The target is the head decoration protein from Desulfosarcina.

Target sequence: MEVQDTEVVSQLIAGETHEMKPVTIASGAGELARGTVLGLVTASNQYNQHNPAGSDGTETARAILVGDVDATSEDVSALAYVLGKFRTSDLIWPGGITDTQKEAALLDLQDRGILVDTDWS

Starting binder: SNRKLTKKEYKEIKRRMERLMKLVIKEGMPLDKNMRNNIIEAVVAEMFGSSKETEEFYKENYEELKEIFEELRKQLQ

All structures and binding changes here are a computer model's predictions, not measurements.

The first mutant combines E27→R, I39→D and E46→Y. Binder E27 rests on target P22, I39 grazes target L79, and E46 lies against target M20. In this model, the swaps appear to leave the binder far worse at binding. No reliable pose emerges, so the cause is unclear, though a charged aspartate beside a greasy leucine is one suspect. The starting design remains the incumbent.

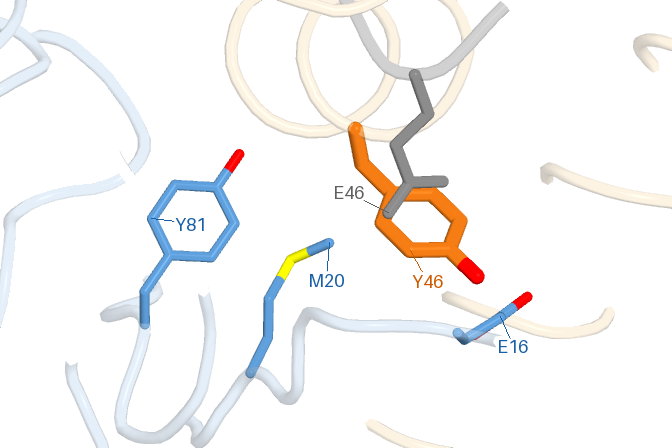
E46→Y laid onto the earlier pose near target E16, M20 and Y81, with the old side chain gray, the new one orange and target residues blue. Dashes in these pictures mark polar contacts in a single prediction; the text goes by what most predictions agree on, which may be fewer bonds.

Next comes S50→D, at a binder loop serine that just brushes target R34. Carrying this swap, the binder is predicted to attach more firmly, and the mutant becomes the incumbent. D50 forms a salt bridge with R34, packs against target S10 and Q11, and hydrogen-bonds to the Q11 backbone. Binder E46 also gains a hydrogen bond to target H18. The likely benefit is a negative charge placed within reach of the arginine.

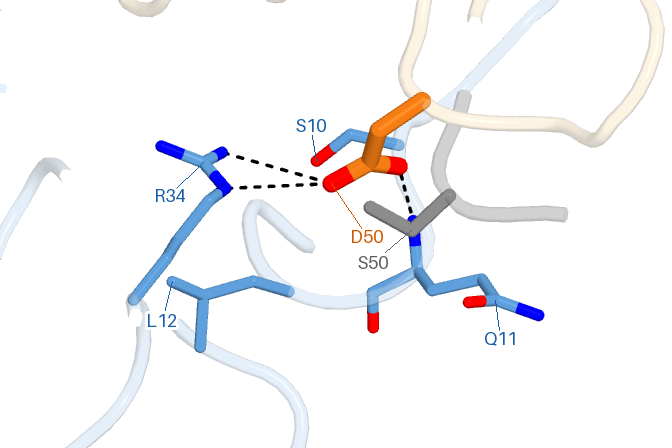
S50→D with target S10, Q11, L12 and R34.

L20→I, P30→F and N38→D arrive together. Binder L20 touches target M20, P30 touches target S77, and N38, on the second helix, hydrogen-bonds to the target backbone around G67 and L79. The predicted verdict is much weaker binding, so the incumbent stays. The pose shifts: I20 adds target L79, F30 finds no steady partner, and D38 loses the backbone bonds. Aspartate cannot donate hydrogen bonds to backbone carbonyls as asparagine can, a plausible cause, although no swap is isolated.

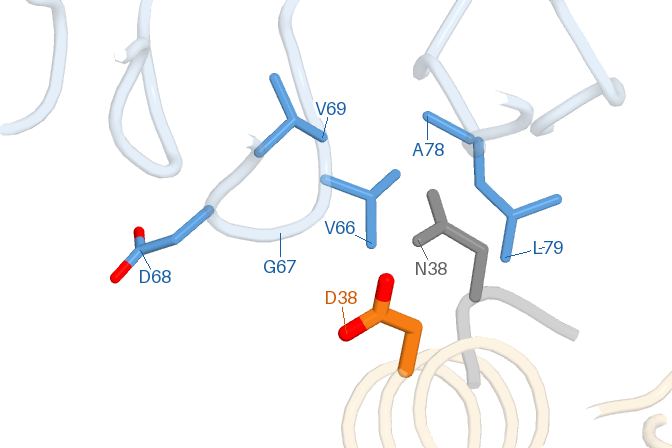
N38→D with target V66 to V69, A78 and L79.

Another mutant pairs N34→M with D50→P. Binder N34 leans on target V76, while D50 holds target S10, Q11 and R34. As I read the prediction, this is a large loss for binding, and the pair is dropped. M34 adds target V69, but P50 only skims target R87, and in the shifted pose binder N38 loses its bond to L79. Proline removes the charge and constrains the loop, either of which could be costly.

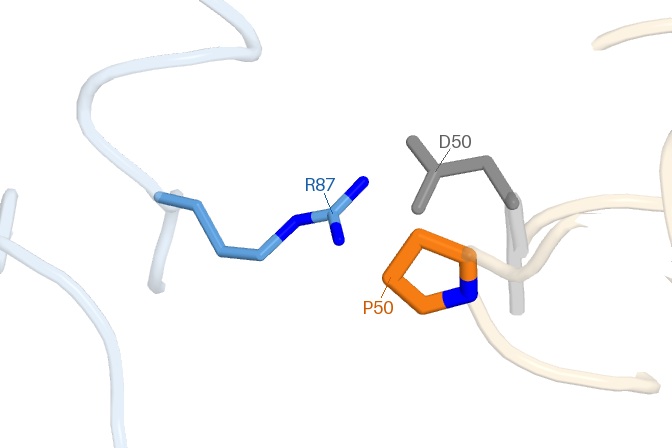
D50→P near target R87, with the old binder laid onto the new pose.

Now consider E41→M and S51→P. Binder E41 packs against target R34 but sits near the like charge of target D68; S51, on the third helix, has no steady contact. Introducing both raises the predicted affinity, making this mutant the incumbent. The pose adjusts, M41 keeps the R34 contact, and P51 meets target R87, while binder E46 lets go of target H18. Relief of charge repulsion and the new proline contact may both contribute.

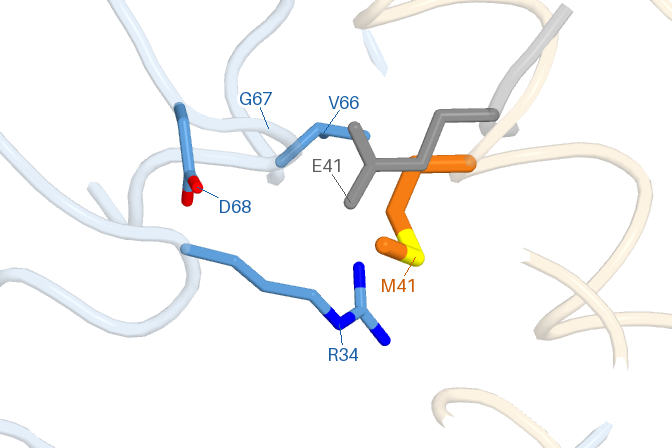
E41→M with target R34, V66, G67 and D68.

L20→R replaces the first-helix leucine that lies against target M20. In this model, the swap appears to leave the binder worse at binding, and it is discarded. R20 still touches M20, so the contacts alone do not explain the decline. A charged side chain probably suits this nonpolar spot less well.

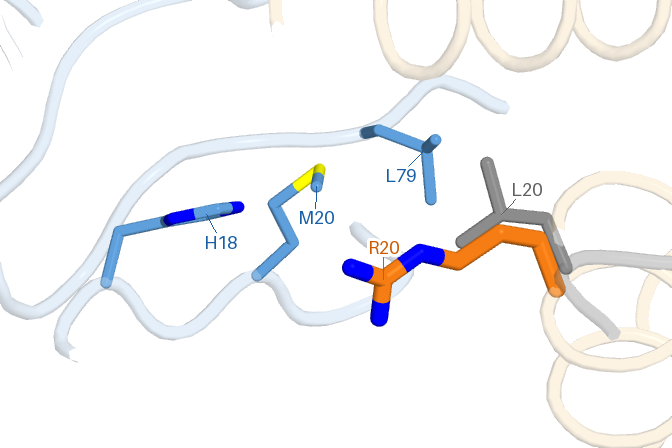
L20→R with target H18, M20 and L79.

E46→Q removes the charge from a binder residue that now only grazes target M20. Carrying it, the binder is expected to attach about as firmly as before, so the incumbent holds. Q46 makes the same glancing contact, and binder M29 picks up target T24. The charge at 46 seems to matter little in this pose.

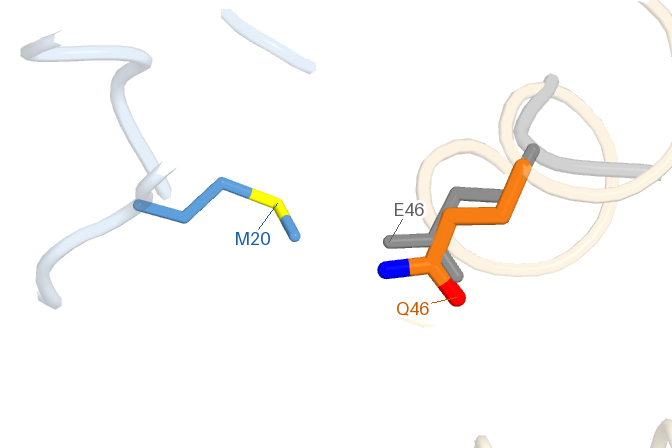
E46→Q beside target M20.

R3→N is tried with N34→M. Binder R3 has no steady target contact, and N34 touches target V76. The model's annotation is that the mutant binds no differently, and neither swap is kept. N3 stays unengaged, while M34 spreads across target V69, D70 and V76 without evident reward. Since methionine is tolerated here, D50→P becomes the likelier cause of the earlier loss.

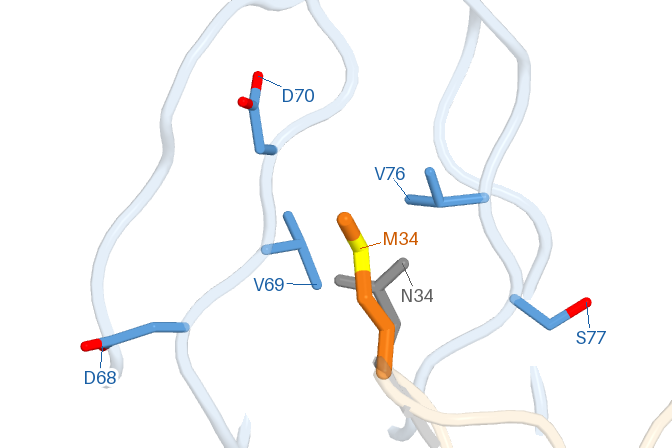
N34→M with target D68, V69, D70, V76 and S77.

R3→I puts a hydrophobic side chain at the same unengaged binder position. The way I see it, this is a predicted non-event for binding, and the incumbent stands. I3 finds no partner either, presumably because this loop lies outside the interface.

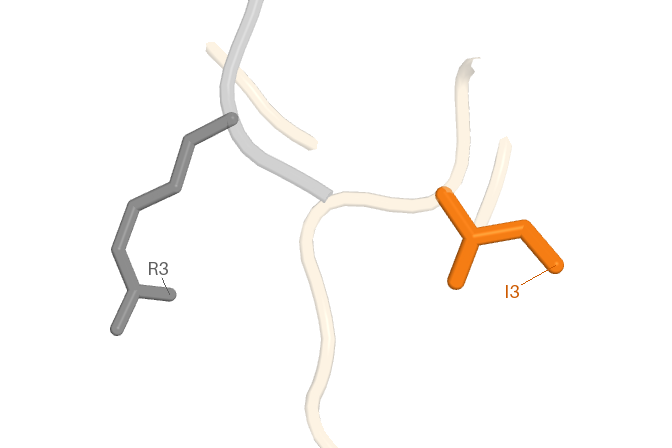
R3→I, with the old binder laid onto the new pose and no target residue close enough to draw.

The next mutant carries R16→E and M41→Q. Binder R16 makes no steady contact, whereas M41 packs against target R34. Introducing the pair lowers the computed affinity, so it is set aside. The pose moves, E16 remains free, and Q41 trades R34 for target G67. Methionine may lie better along the arginine's hydrocarbon stem, though the charge reversal at 16 could also matter.

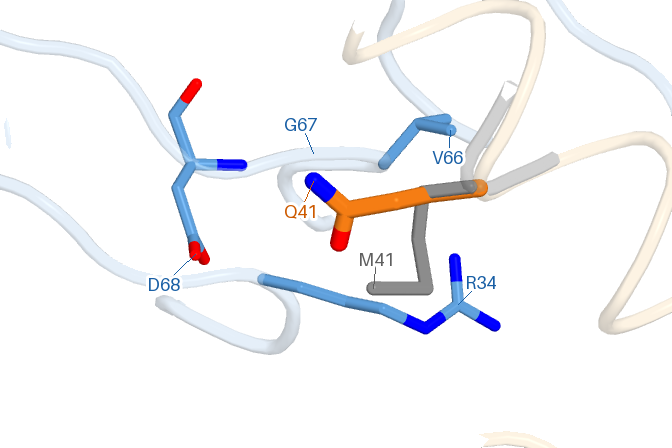
M41→Q with target R34, V66, G67 and D68.

R3→F, N38→Q and E46→D follow. Binder R3 is free, N38 bonds to the backbone of target G67 and L79, and E46 brushes target M20. In this model, the trio appears to leave the binder no better or worse, and the incumbent continues. F3 touches nothing steadily, Q38 keeps those bonds and adds the target D68 backbone, and D46 hydrogen-bonds to target H18. Glutamine retains an amide donor, which probably lets it stand in for asparagine.

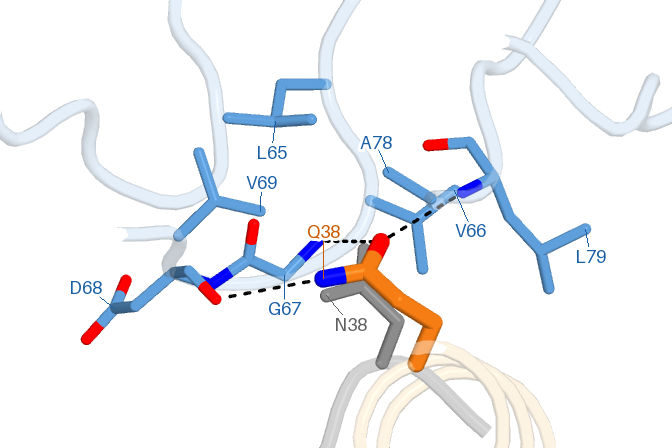
N38→Q with target L65 to V69, A78 and L79.

Then come I25→L, M29→F and N38→H. Binder I25 has no steady contact, M29 covers target P22 and V23, and N38 nestles against target G67, A78 and L79. Carrying these swaps, the binder is predicted to attach more firmly, and the mutant takes over as incumbent. L25 stays unengaged and F29 keeps methionine's partners. H38 bonds to the backbone of G67, D68 and L79 and extends its packing to target L65 and V66. Its ring can donate hydrogen bonds while covering more surface, an appealing explanation, but phenylalanine against proline could help too.

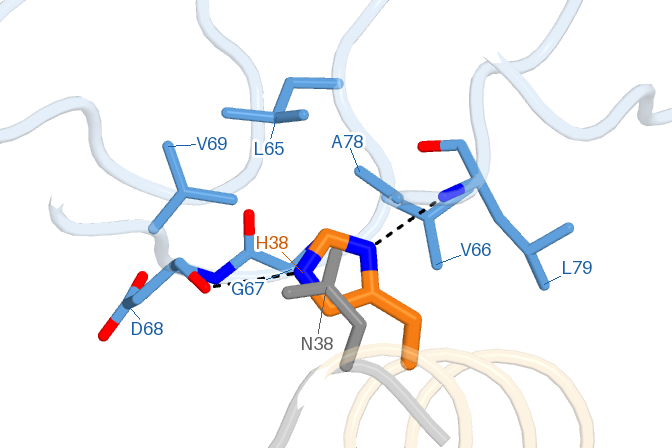
N38→H with target L65 to V69, A78 and L79.

A42→G is paired with E46→Q. Binder A42 packs against target M20, which E46 only skims. The predicted annotation reads "binds about the same", and neither is adopted. In a shifted pose, G42 makes only faint contact while Q46 settles against target G15 and M20, perhaps offsetting the missing methyl group.

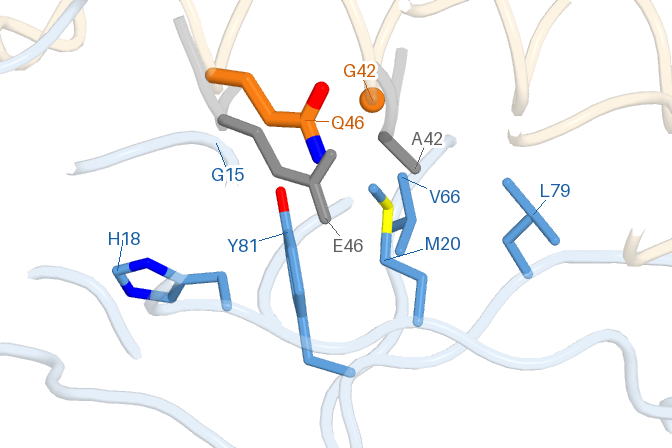
E46→Q and A42→G with target G15, H18, M20, V66, L79 and Y81.

E9→H and V24→L both change the binder's first helix. E9 has no steady contact, and V24 lightly touches target P22 and L79. To my eye, the prediction is a heavy loss for binding, so the incumbent stays. H9 is unengaged, L24 packs more fully against both partners, and binder H38 loses target V66. That loss also occurs in the preceding, neutral mutant, so the contacts leave the drop unexplained. Crowding by the larger leucine is one possibility.

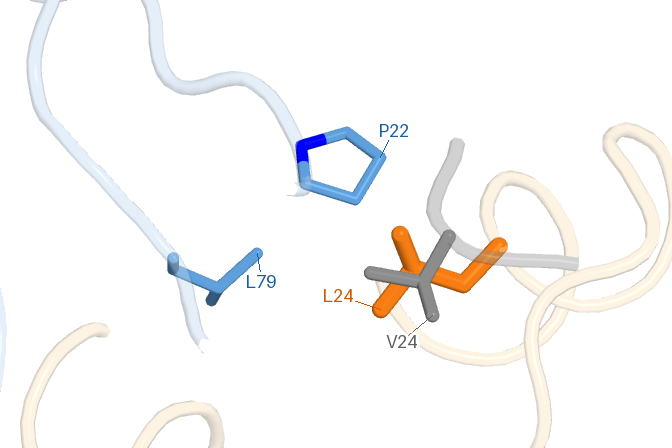
V24→L with target P22 and L79.

R16→G, E27→I and F48→R make up the next mutant. Of these binder residues, only E27 steadily touches the target, at P22. Introducing them keeps the modelled affinity about level, and none is retained. I27 still rests on P22, while G16 and R48 stay free. The proline contact apparently does not require an acid.

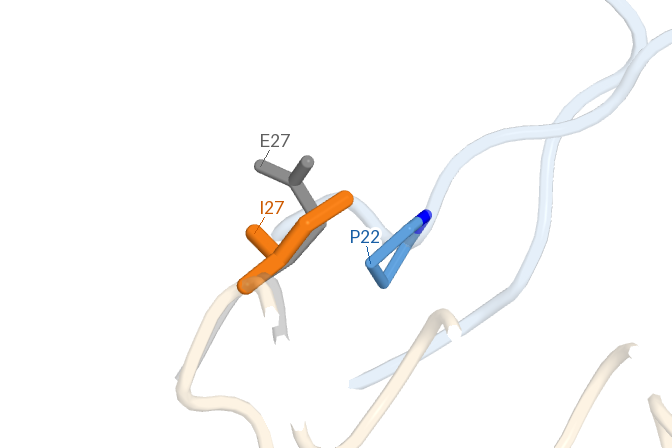
E27→I beside target P22.

H38→N, M41→E and P51→S restore starting residues. Binder H38 spans target L65 to D68, A78 and L79; M41 touches target R34; and P51 grazes target R87 and D90. In this model, the reversions appear to leave the binder worse at binding, so the incumbent is kept. N38 makes the backbone bonds but misses L65 and V66, E41 again sits near the negative D68, and S51 is unengaged. Binder D50 regains its salt bridge with R34, evidently not enough to offset what is probably poorer packing and renewed repulsion.

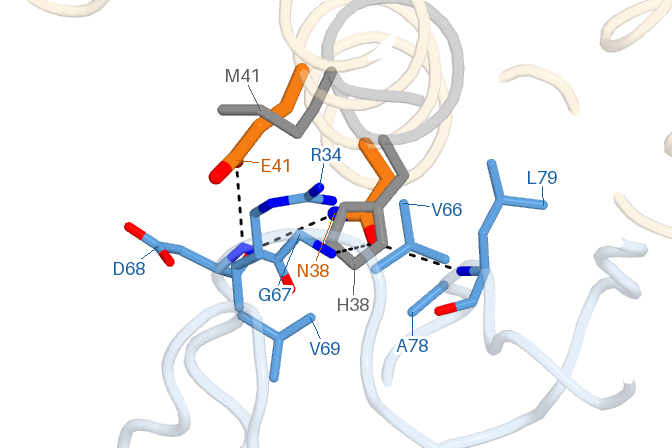
H38→N and M41→E with target R34, V66 to V69, A78 and L79.

The best design carries I25→L, M29→F, N38→H, E41→M, S50→D and S51→P. It is predicted to bind far better than the start, with a confidently modelled interface.

Final binder: SNRKLTKKEYKEIKRRMERLMKLVLKEGFPLDKNMRNHIIMAVVAEMFGDPKETEEFYKENYEELKEIFEELRKQLQ

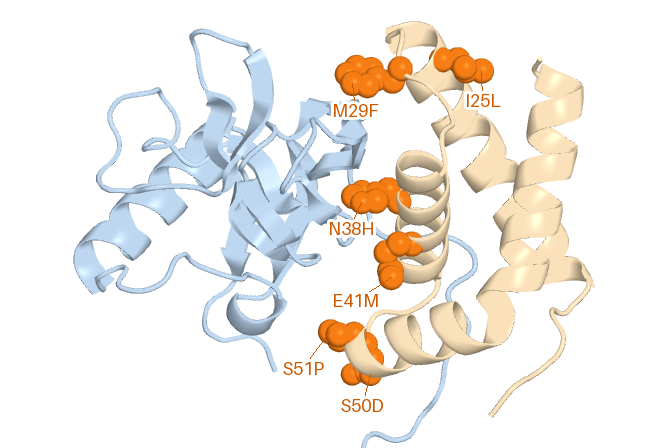
The final complex, with the target pale blue, the binder pale orange and side chains that differ from the start as orange spheres.

The predictions favor a binder anchored by its second helix. Position 38 suits a hydrogen-bond donor for the target backbone at G67, D68 and L79, with histidine also covering L65 and V66. Binder M35 lies across target S77 to L79, and methionine at 41 meets target R34 without bringing an acid near D68. Nonpolar L20 and A42 cover target M20, while F29 covers target P22 and V23. In the binder's loop, aspartate at 50 improves on serine, although its salt bridge does not persist in the final model, where the backbone of neighboring G49 bonds to target R87. Proline at 51 is favored only as tested alongside M41.

The predictions argue against arginine at 20 and, less certainly because other swaps came along, against aspartate at 38 or 39, proline at 50, glutamate or glutamine at 41, and leucine at 24. Position 3 seems indifferent, and extra contacts at 34 or 46 bring no computed gain.